A histidine sat in the middle of the binding site, on a short helix beside an isoleucine, with loops nearby presenting hydrophobic side chains, an aspartate and exposed backbone. It belonged to the target, a DUF1858 domain-containing protein from the Microgenomates group.

Target sequence: MDKKKSSVSRKSPYLITKKDLIADIVQKSPRAIELLAEYGLYCVSCPLNQFDNLETGSKIHGMTENETGDMIKEINLQLMKEAKDKSK

The starting design was a 94-residue helical minibinder: SSLRKRMRKRRLRRQRRNINKILRFMRKNGFDDEIIRMLEKEFRRIIARLAKDVEKDEPDPEVFFLFYIAIKFAFFLLKEGIGISLDEFLDLLN

The two are predicted to dock like this:
């Protein structure tokens, strides 16, 4: 091994897309779930949504494609900002 | 924030409109009036809760989840009754 394991490493946040399954977002990114809840999208794993992606869930909630896209961009920007602040 | 509250109010108007689209579509396709009245009653109850929630600074995500479940149930009825696909149903909503 050329390099020892370090206690300080650069973090790569999980970023969300409209094609991500809601169940996968719940498992992979608790922070993204908190941010989605601020938009009124309470994403929990349940039998009715286990195969719904974020795009489907957003449409069911009455969001337009543009609103969903803007929400995702805002959440991903916040996730990247938080990851950068932690690594500074 | 007041911006996100305004967004939730705009979404509520679309949610009301989508409910009316669903009920009208079920009537057009000959669904039983008792089924339609049951759904309308449930949607009205949930919409009343959403209308109170949008006046709050912090949304209650559980109320939005109840709305989600009600919409999925309507999709299930349409799928079983006339074979509508998920894509066709989503096009009806938005």
């Amino acid at each position: 091994m050329d390099k020892k394991k370090s206690s300080v490493s650069r973090k790569s946040p999980y970023l969300i897309t409209k094609k991500d399954l809601i169940a996968d977002i719940v498992q992979k990114s608790p922070r993204a779930i908190e941010l989605l809840a601020e938009y009124g999208l309470y994403c929990v794993s349940c039998p009715l949504n286990q195969f719904d992606n974020l795009e489907t869930g957003s449409k069911i909630h009455g969001m337009t494609e543009n609103e969903t896209g803007d929400m995702i961009k805002e959440i991903n920007l916040q996730l990247m900002k938080e990851a950068k602040d932690k690594s500074k | 924030s007041s911006l996100r509250k305004r967004m939730r109010k705009r979404r509520l108007r679309r949610q009301r409109r989508n409910i009316n689209k669903i009920l009208r579509f079920m009537r057009k396709n000959g669904f039983d009036d008792e089924i339609i009245r049951m759904l309308e009653k449930e949607f009205r109850r949930i919409i009343a809760r959403l209308a109170k929630d949008v006046e709050k600074d912090e949304p209650d995500p559980e109320v939005f989840f109840l709305f989600y479940i009600a919409i999925k149930f309507a999709f299930f009825l349409l799928k079983e009754g006339i074979g509508i696909s998920l894509d066709e149903f989503l096009d009806l909503l938005n």

The binder's first and third helices met at that histidine, H61. The first also ran along target E38, Y39 and G62, the third reached target Y42, C46, L48, D52 and I60, and the fourth touched target K59. All structures and binding effects described here were predicted, and none was measured. Each design was made from the best so far, called the current lead, and compared with it.

The first design carried N18Q+F65L. Binder N18 had only grazed target G62, while F65, on the third helix, had rested against target V44 and C46. The pair was computed to bind more weakly than the current lead. Q18 hydrogen-bonded to the backbone of target K59, but L65 kept only C46, and binder R14 lost its backbone hydrogen bond. Leucine may have covered the hydrophobic loop less fully, though the two changes could not be separated.

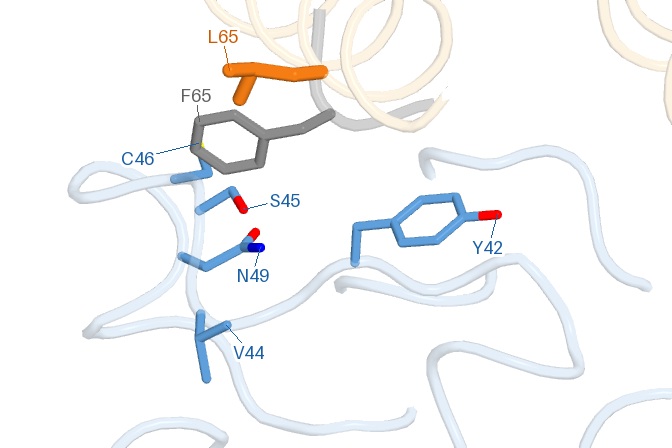
F65L beside target V44 and C46, with the old side chain in gray, the new one in orange and target residues in blue. Throughout, dashed lines are the polar contacts of just the one model drawn; the text follows the consensus of the predictions, so the two can differ.

P61W+F67Y altered two positions on the third helix, where binder P61 had touched target Y42 and binder F67 had touched target H61. This variant was predicted to bind about as well as the current lead, which was retained. Each new side chain kept its predecessor's partner, suggesting that the added bulk found nothing further to grip.

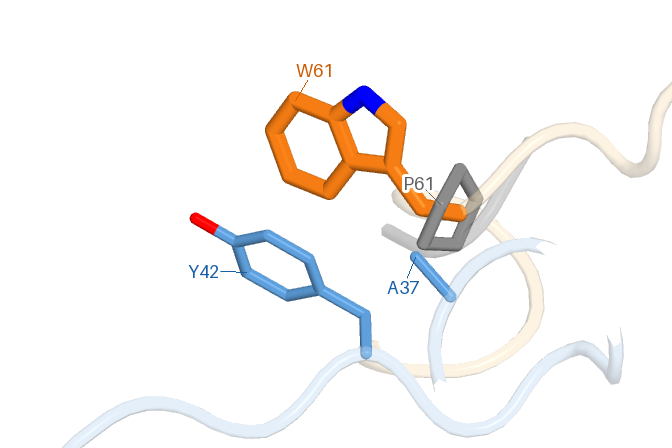
P61W beside target A37 and Y42.

Y68I replaced a central binder tyrosine that had lain against target N49, G57, I60 and H61 and hydrogen-bonded to D52. Binding was expected to be far weaker than the current lead's. Isoleucine reached only H61, and binder K72 lost its contact with target I60. Losing the ring and hydroxyl plausibly contributed, although the cost may have depended on the surrounding side chains.

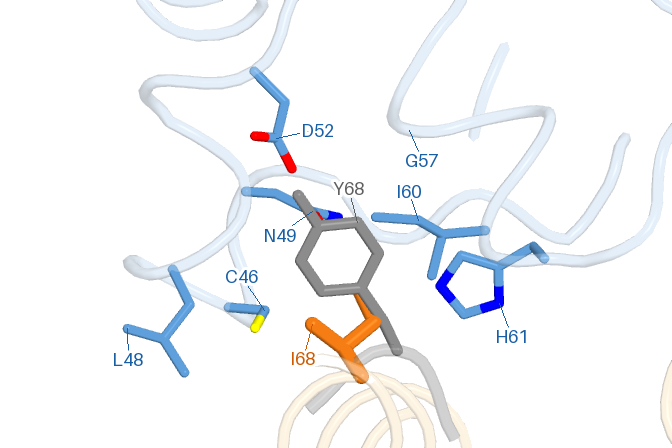
Y68I among target N49, D52, I60 and H61.

One helical turn along, K72F replaced a binder lysine that had formed a salt bridge with target D52, hydrogen-bonded to the L48 backbone and leaned on I60. The calculation gave much weaker binding. Phenylalanine still touched D52 and I60 but could form neither polar bond. It probably left the aspartate covered by a nonpolar ring without a compensating charge.

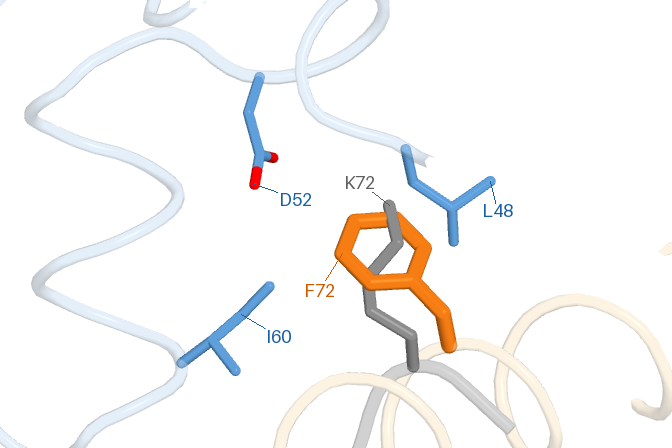
K72F with target L48, D52 and I60.

R11K lay on the first helix, where the arginine had hydrogen-bonded to the backbone of target Y39 and contacted H61 and G62. The variant was predicted to bind less tightly than the current lead. Lysine bonded to the G40 backbone instead and touched M63, leaving H61. Keeping the positive charge was thus insufficient, and the fit against the histidine may have mattered more.

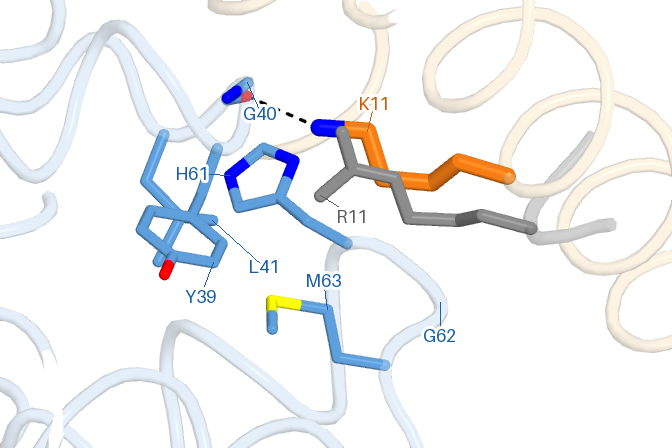
R11K near target Y39, G40, H61 and M63.

F65Y added a hydroxyl to the binder ring that lay on target V44 and C46. Expected binding fell below that of the current lead. Tyrosine hydrogen-bonded to the backbone of target S45 and contacted S45 and C46, but left V44, while binder I69 lost target L48. The new bond apparently did not repay the disturbed hydrophobic packing.

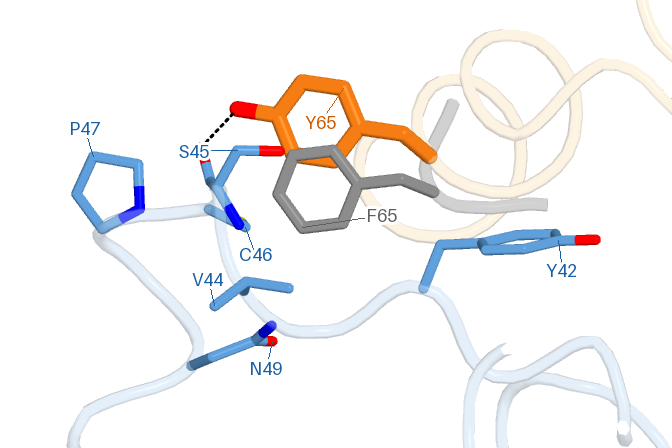
F65Y beside target V44, S45 and C46.

On the fourth helix, L90V shortened a binder side chain that had rested on target K59. Weaker binding was computed. Valine still touched K59, but binder K72 lost its contacts with target L48 and I60. The effect may have been indirect, with the shorter, branched residue altering how the helices sat.

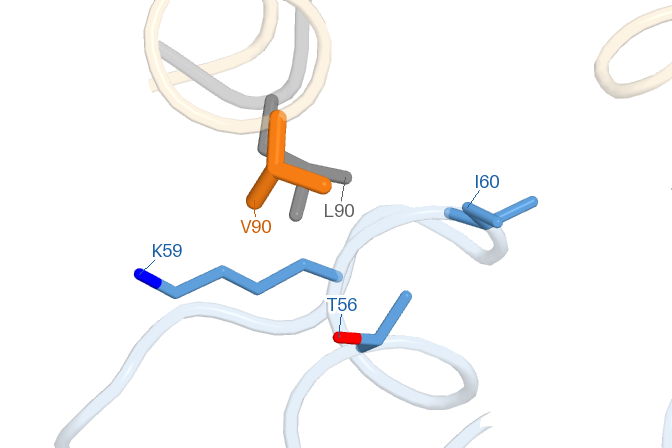
L90V near target T56, K59 and I60.

R14E reversed the charge of a first-helix arginine that had hydrogen-bonded to the backbone of target G62 and touched T64. The variant was expected to hold the target less tightly than the current lead. Glutamate touched G62 but could not donate a hydrogen bond to a backbone carbonyl, and binder R4 lost its salt bridge with target E38. Repulsion from nearby target E67 may have added to the cost.

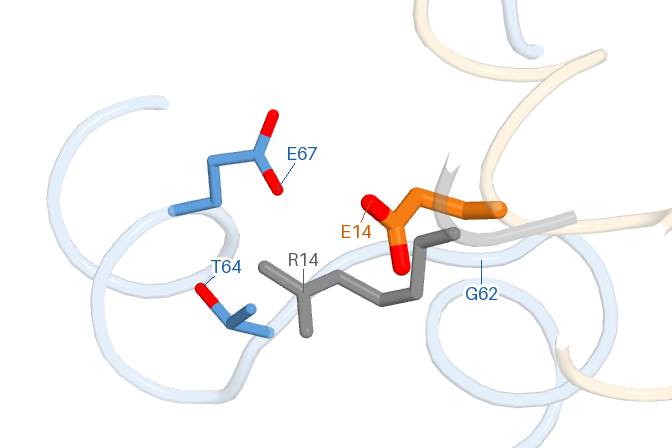
R14E near target G62, T64 and E67.

F64L+Y68V removed two aromatic rings from the third helix. Binder F64 had contacted target G40 and H61, and Y68 had spanned the patch from target N49 and D52 to H61. Predicted binding was on par with the current lead's, and neither change was kept. L64 met target Y42, V68 touched I60 and H61, and binder K72 gained packing against L48. The contacts did not readily explain the contrast with Y68I. Repacking may have compensated, and the tyrosine was evidently dispensable in at least one modelled setting.

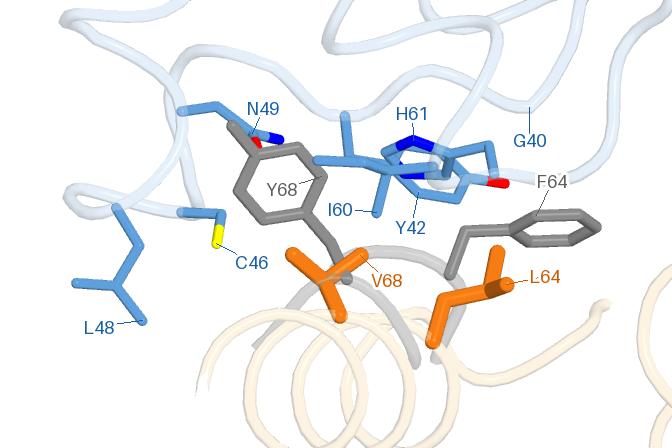
F64L+Y68V near target G40, Y42, I60 and H61.

R11M put an uncharged, flexible side chain in place of the binder arginine that had contacted target Y39, H61 and G62. Tighter binding was computed, and this design became the current lead. Methionine gave up the backbone hydrogen bond but settled against target L41, H61 and M63. Binder M7 gained target M63 and E67, and binder R8 bonded to the E38 backbone. Taken with the lysine result, this suggested that the pocket rewarded hydrophobic filling more than charge.

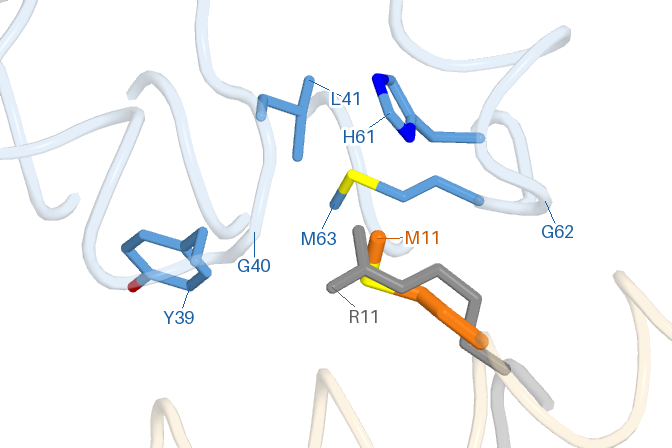
R11M among target L41, H61 and M63.

With M11 carried forward, the next design introduced E55G+F65R. Binder E55, on the second helix, had made no persistent target contact, whereas F65 now covered target Y42, V44 and C46. The variant was predicted to bind less tightly than the current lead. G55 stayed clear of the target, and R65 traded the ring's packing for a hydrogen bond to target S45. That exchange was a likely cause, but glycine could also have loosened its helix.

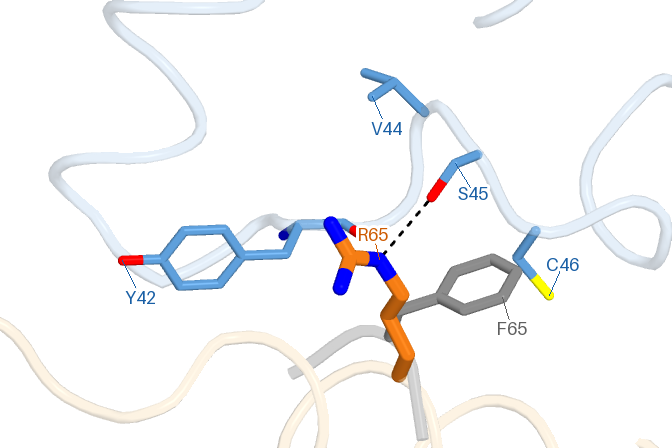
F65R beside target Y42, V44, S45 and C46.

F64Y+L92F changed the binder phenylalanine lying on target G40 and H61, together with a fourth-helix leucine that had no lasting target contact. Binding was expected to be stronger than the current lead's, and both changes were carried forward with M11. Y64 touched only G40, and F92 remained off the interface. These contacts did not explain the gain, and neither change could be credited alone.

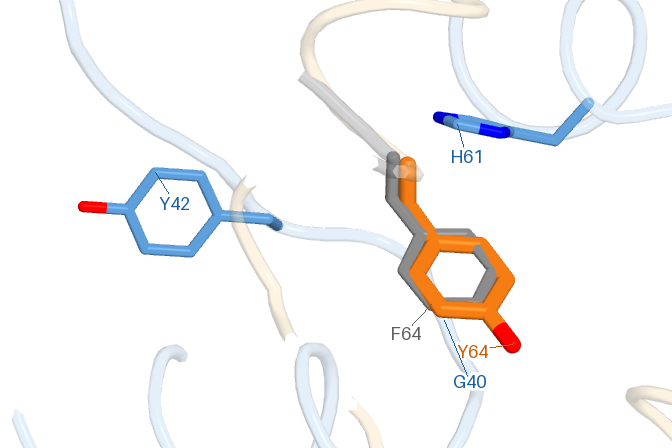
F64Y near target G40, Y42 and H61.

N94D altered the binder's C-terminal residue, which had just brushed target K59 and M63. Computed binding was essentially unaltered, and the change was not kept. Aspartate made no stable contact, even with the lysine nearby, perhaps because the chain end was too mobile to hold a salt bridge.

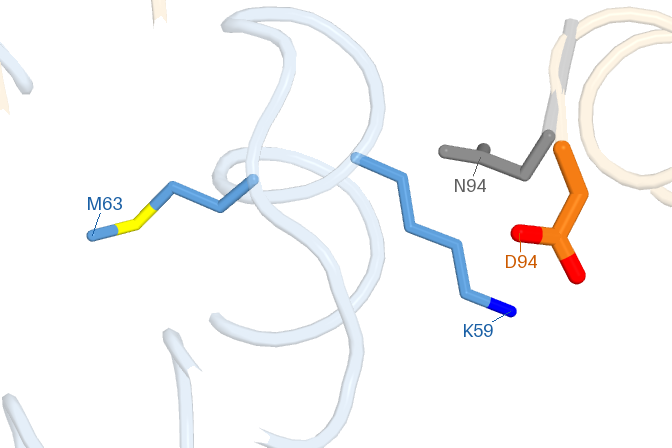
N94D near target K59 and M63.

R10T+R14Y replaced two first-helix arginines. In the current lead both formed salt bridges with target E67, and R14 also lay against G62 and bonded to its backbone. The variant was predicted to bind less well. T10 scarcely reached E67, Y14 rested on G62 and T64 without the polar bonds, and binder M11 lost target H61. Removing the positive charges facing the glutamate was a likely cause, though each change's share was unknown.

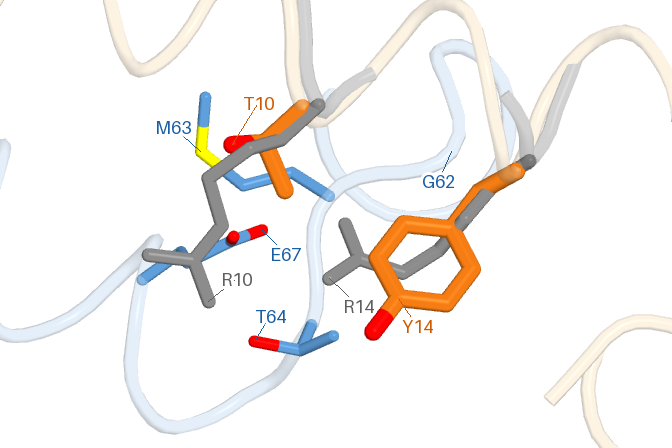
R10T+R14Y near target G62, T64 and E67.

Y68K replaced the binder tyrosine that contacted target N49, I60 and H61 and hydrogen-bonded to D52. Binding was expected to be weaker than the current lead's. Lysine formed a salt bridge with D52, bonded to N49 and touched I60, but left H61. Unlike the valine design, this one placed a second positive charge beside binder K72 in a partly nonpolar patch, which may have outweighed the new bonds.

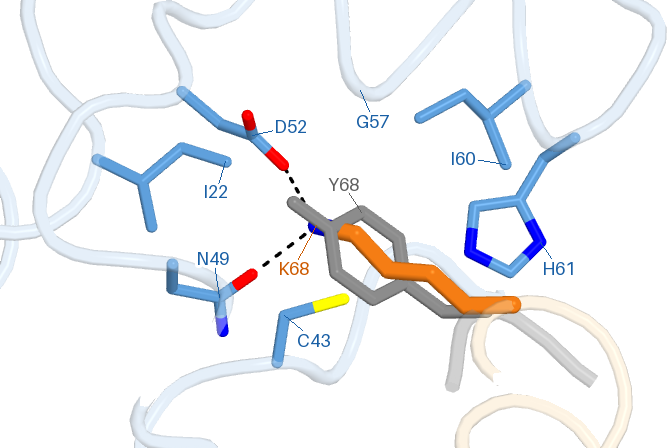
Y68K among target N49, D52, I60 and H61.

I69V trimmed the third-helix residue that lay against target L48. The calculation showed about the same binding, and the current lead stood. Valine kept the L48 contact, so the missing methyl group apparently contributed little.

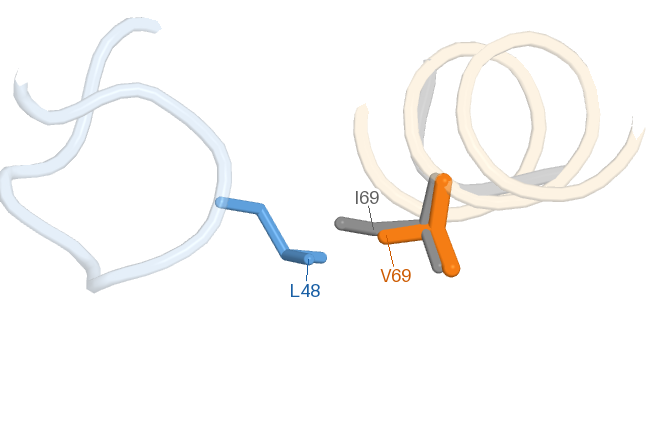
I69V beside target L48.

In R8E+L90A, binder R8 had bonded to the backbone of target E38 and contacted Y39 and G40, while L90 had rested on target T56 and K59. The variant was predicted to bind less tightly than the current lead. E8 hydrogen-bonded to target Y42 instead, A90 kept only K59, and binder R4 lost its salt bridges with target E38 and E74. An acid near E38 may have shifted the first helix, but shortening L90 had already been unfavorable, so either change could have been responsible.

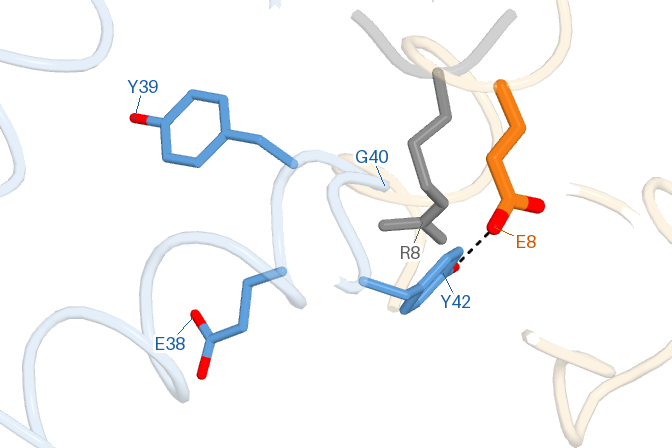
R8E near target E38, Y39, G40 and Y42.

The best design overall was therefore R11M+F64Y+L92F, with a confidently modelled interface and far stronger predicted binding than the start.

Final sequence: SSLRKRMRKRMLRRQRRNINKILRFMRKNGFDDEIIRMLEKEFRRIIARLAKDVEKDEPDPEVYFLFYIAIKFAFFLLKEGIGISLDEFLDFLN

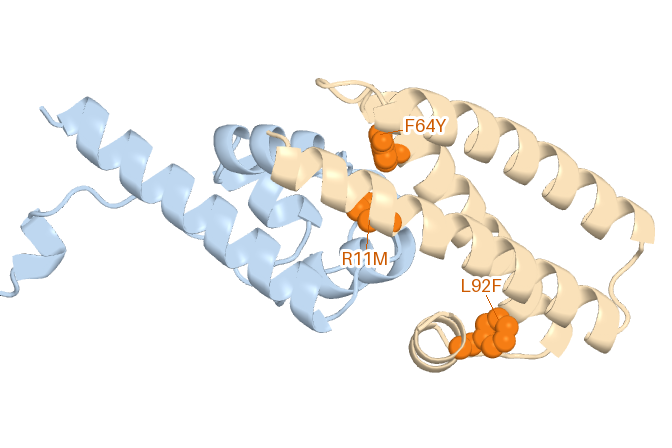
The final complex, with the target in pale blue, the binder in pale orange and side chains that differ from the start as orange spheres.

For this target, the predictions favored a hydrophobic center with polar contacts around it. On the binder's first helix, that meant methionine at position 11, against target L41, H61 and M63, flanked by arginines at 4, 8, 10 and 14 facing target E38, E67, E74 and exposed backbone. On the third helix, they favored phenylalanine at 65 over target Y42, V44 and C46, and lysine at 72 to pair with target D52. Tyrosine was the best-supported residue at 68, although valine was tolerated alongside F64L. Leucine was preferred at 90, and Y64 and F92 were supported only as a pair. Binder positions 61, 67, 69 and 94 accepted the substitutions tried.

The predictions argued against acids on the first helix's binding face, lysine at 11 or 68, isoleucine alone at 68, phenylalanine at 72 and shorter side chains at 90. They also disfavored trading hydrophobic packing for a new polar bond, as happened at positions 65 and 68.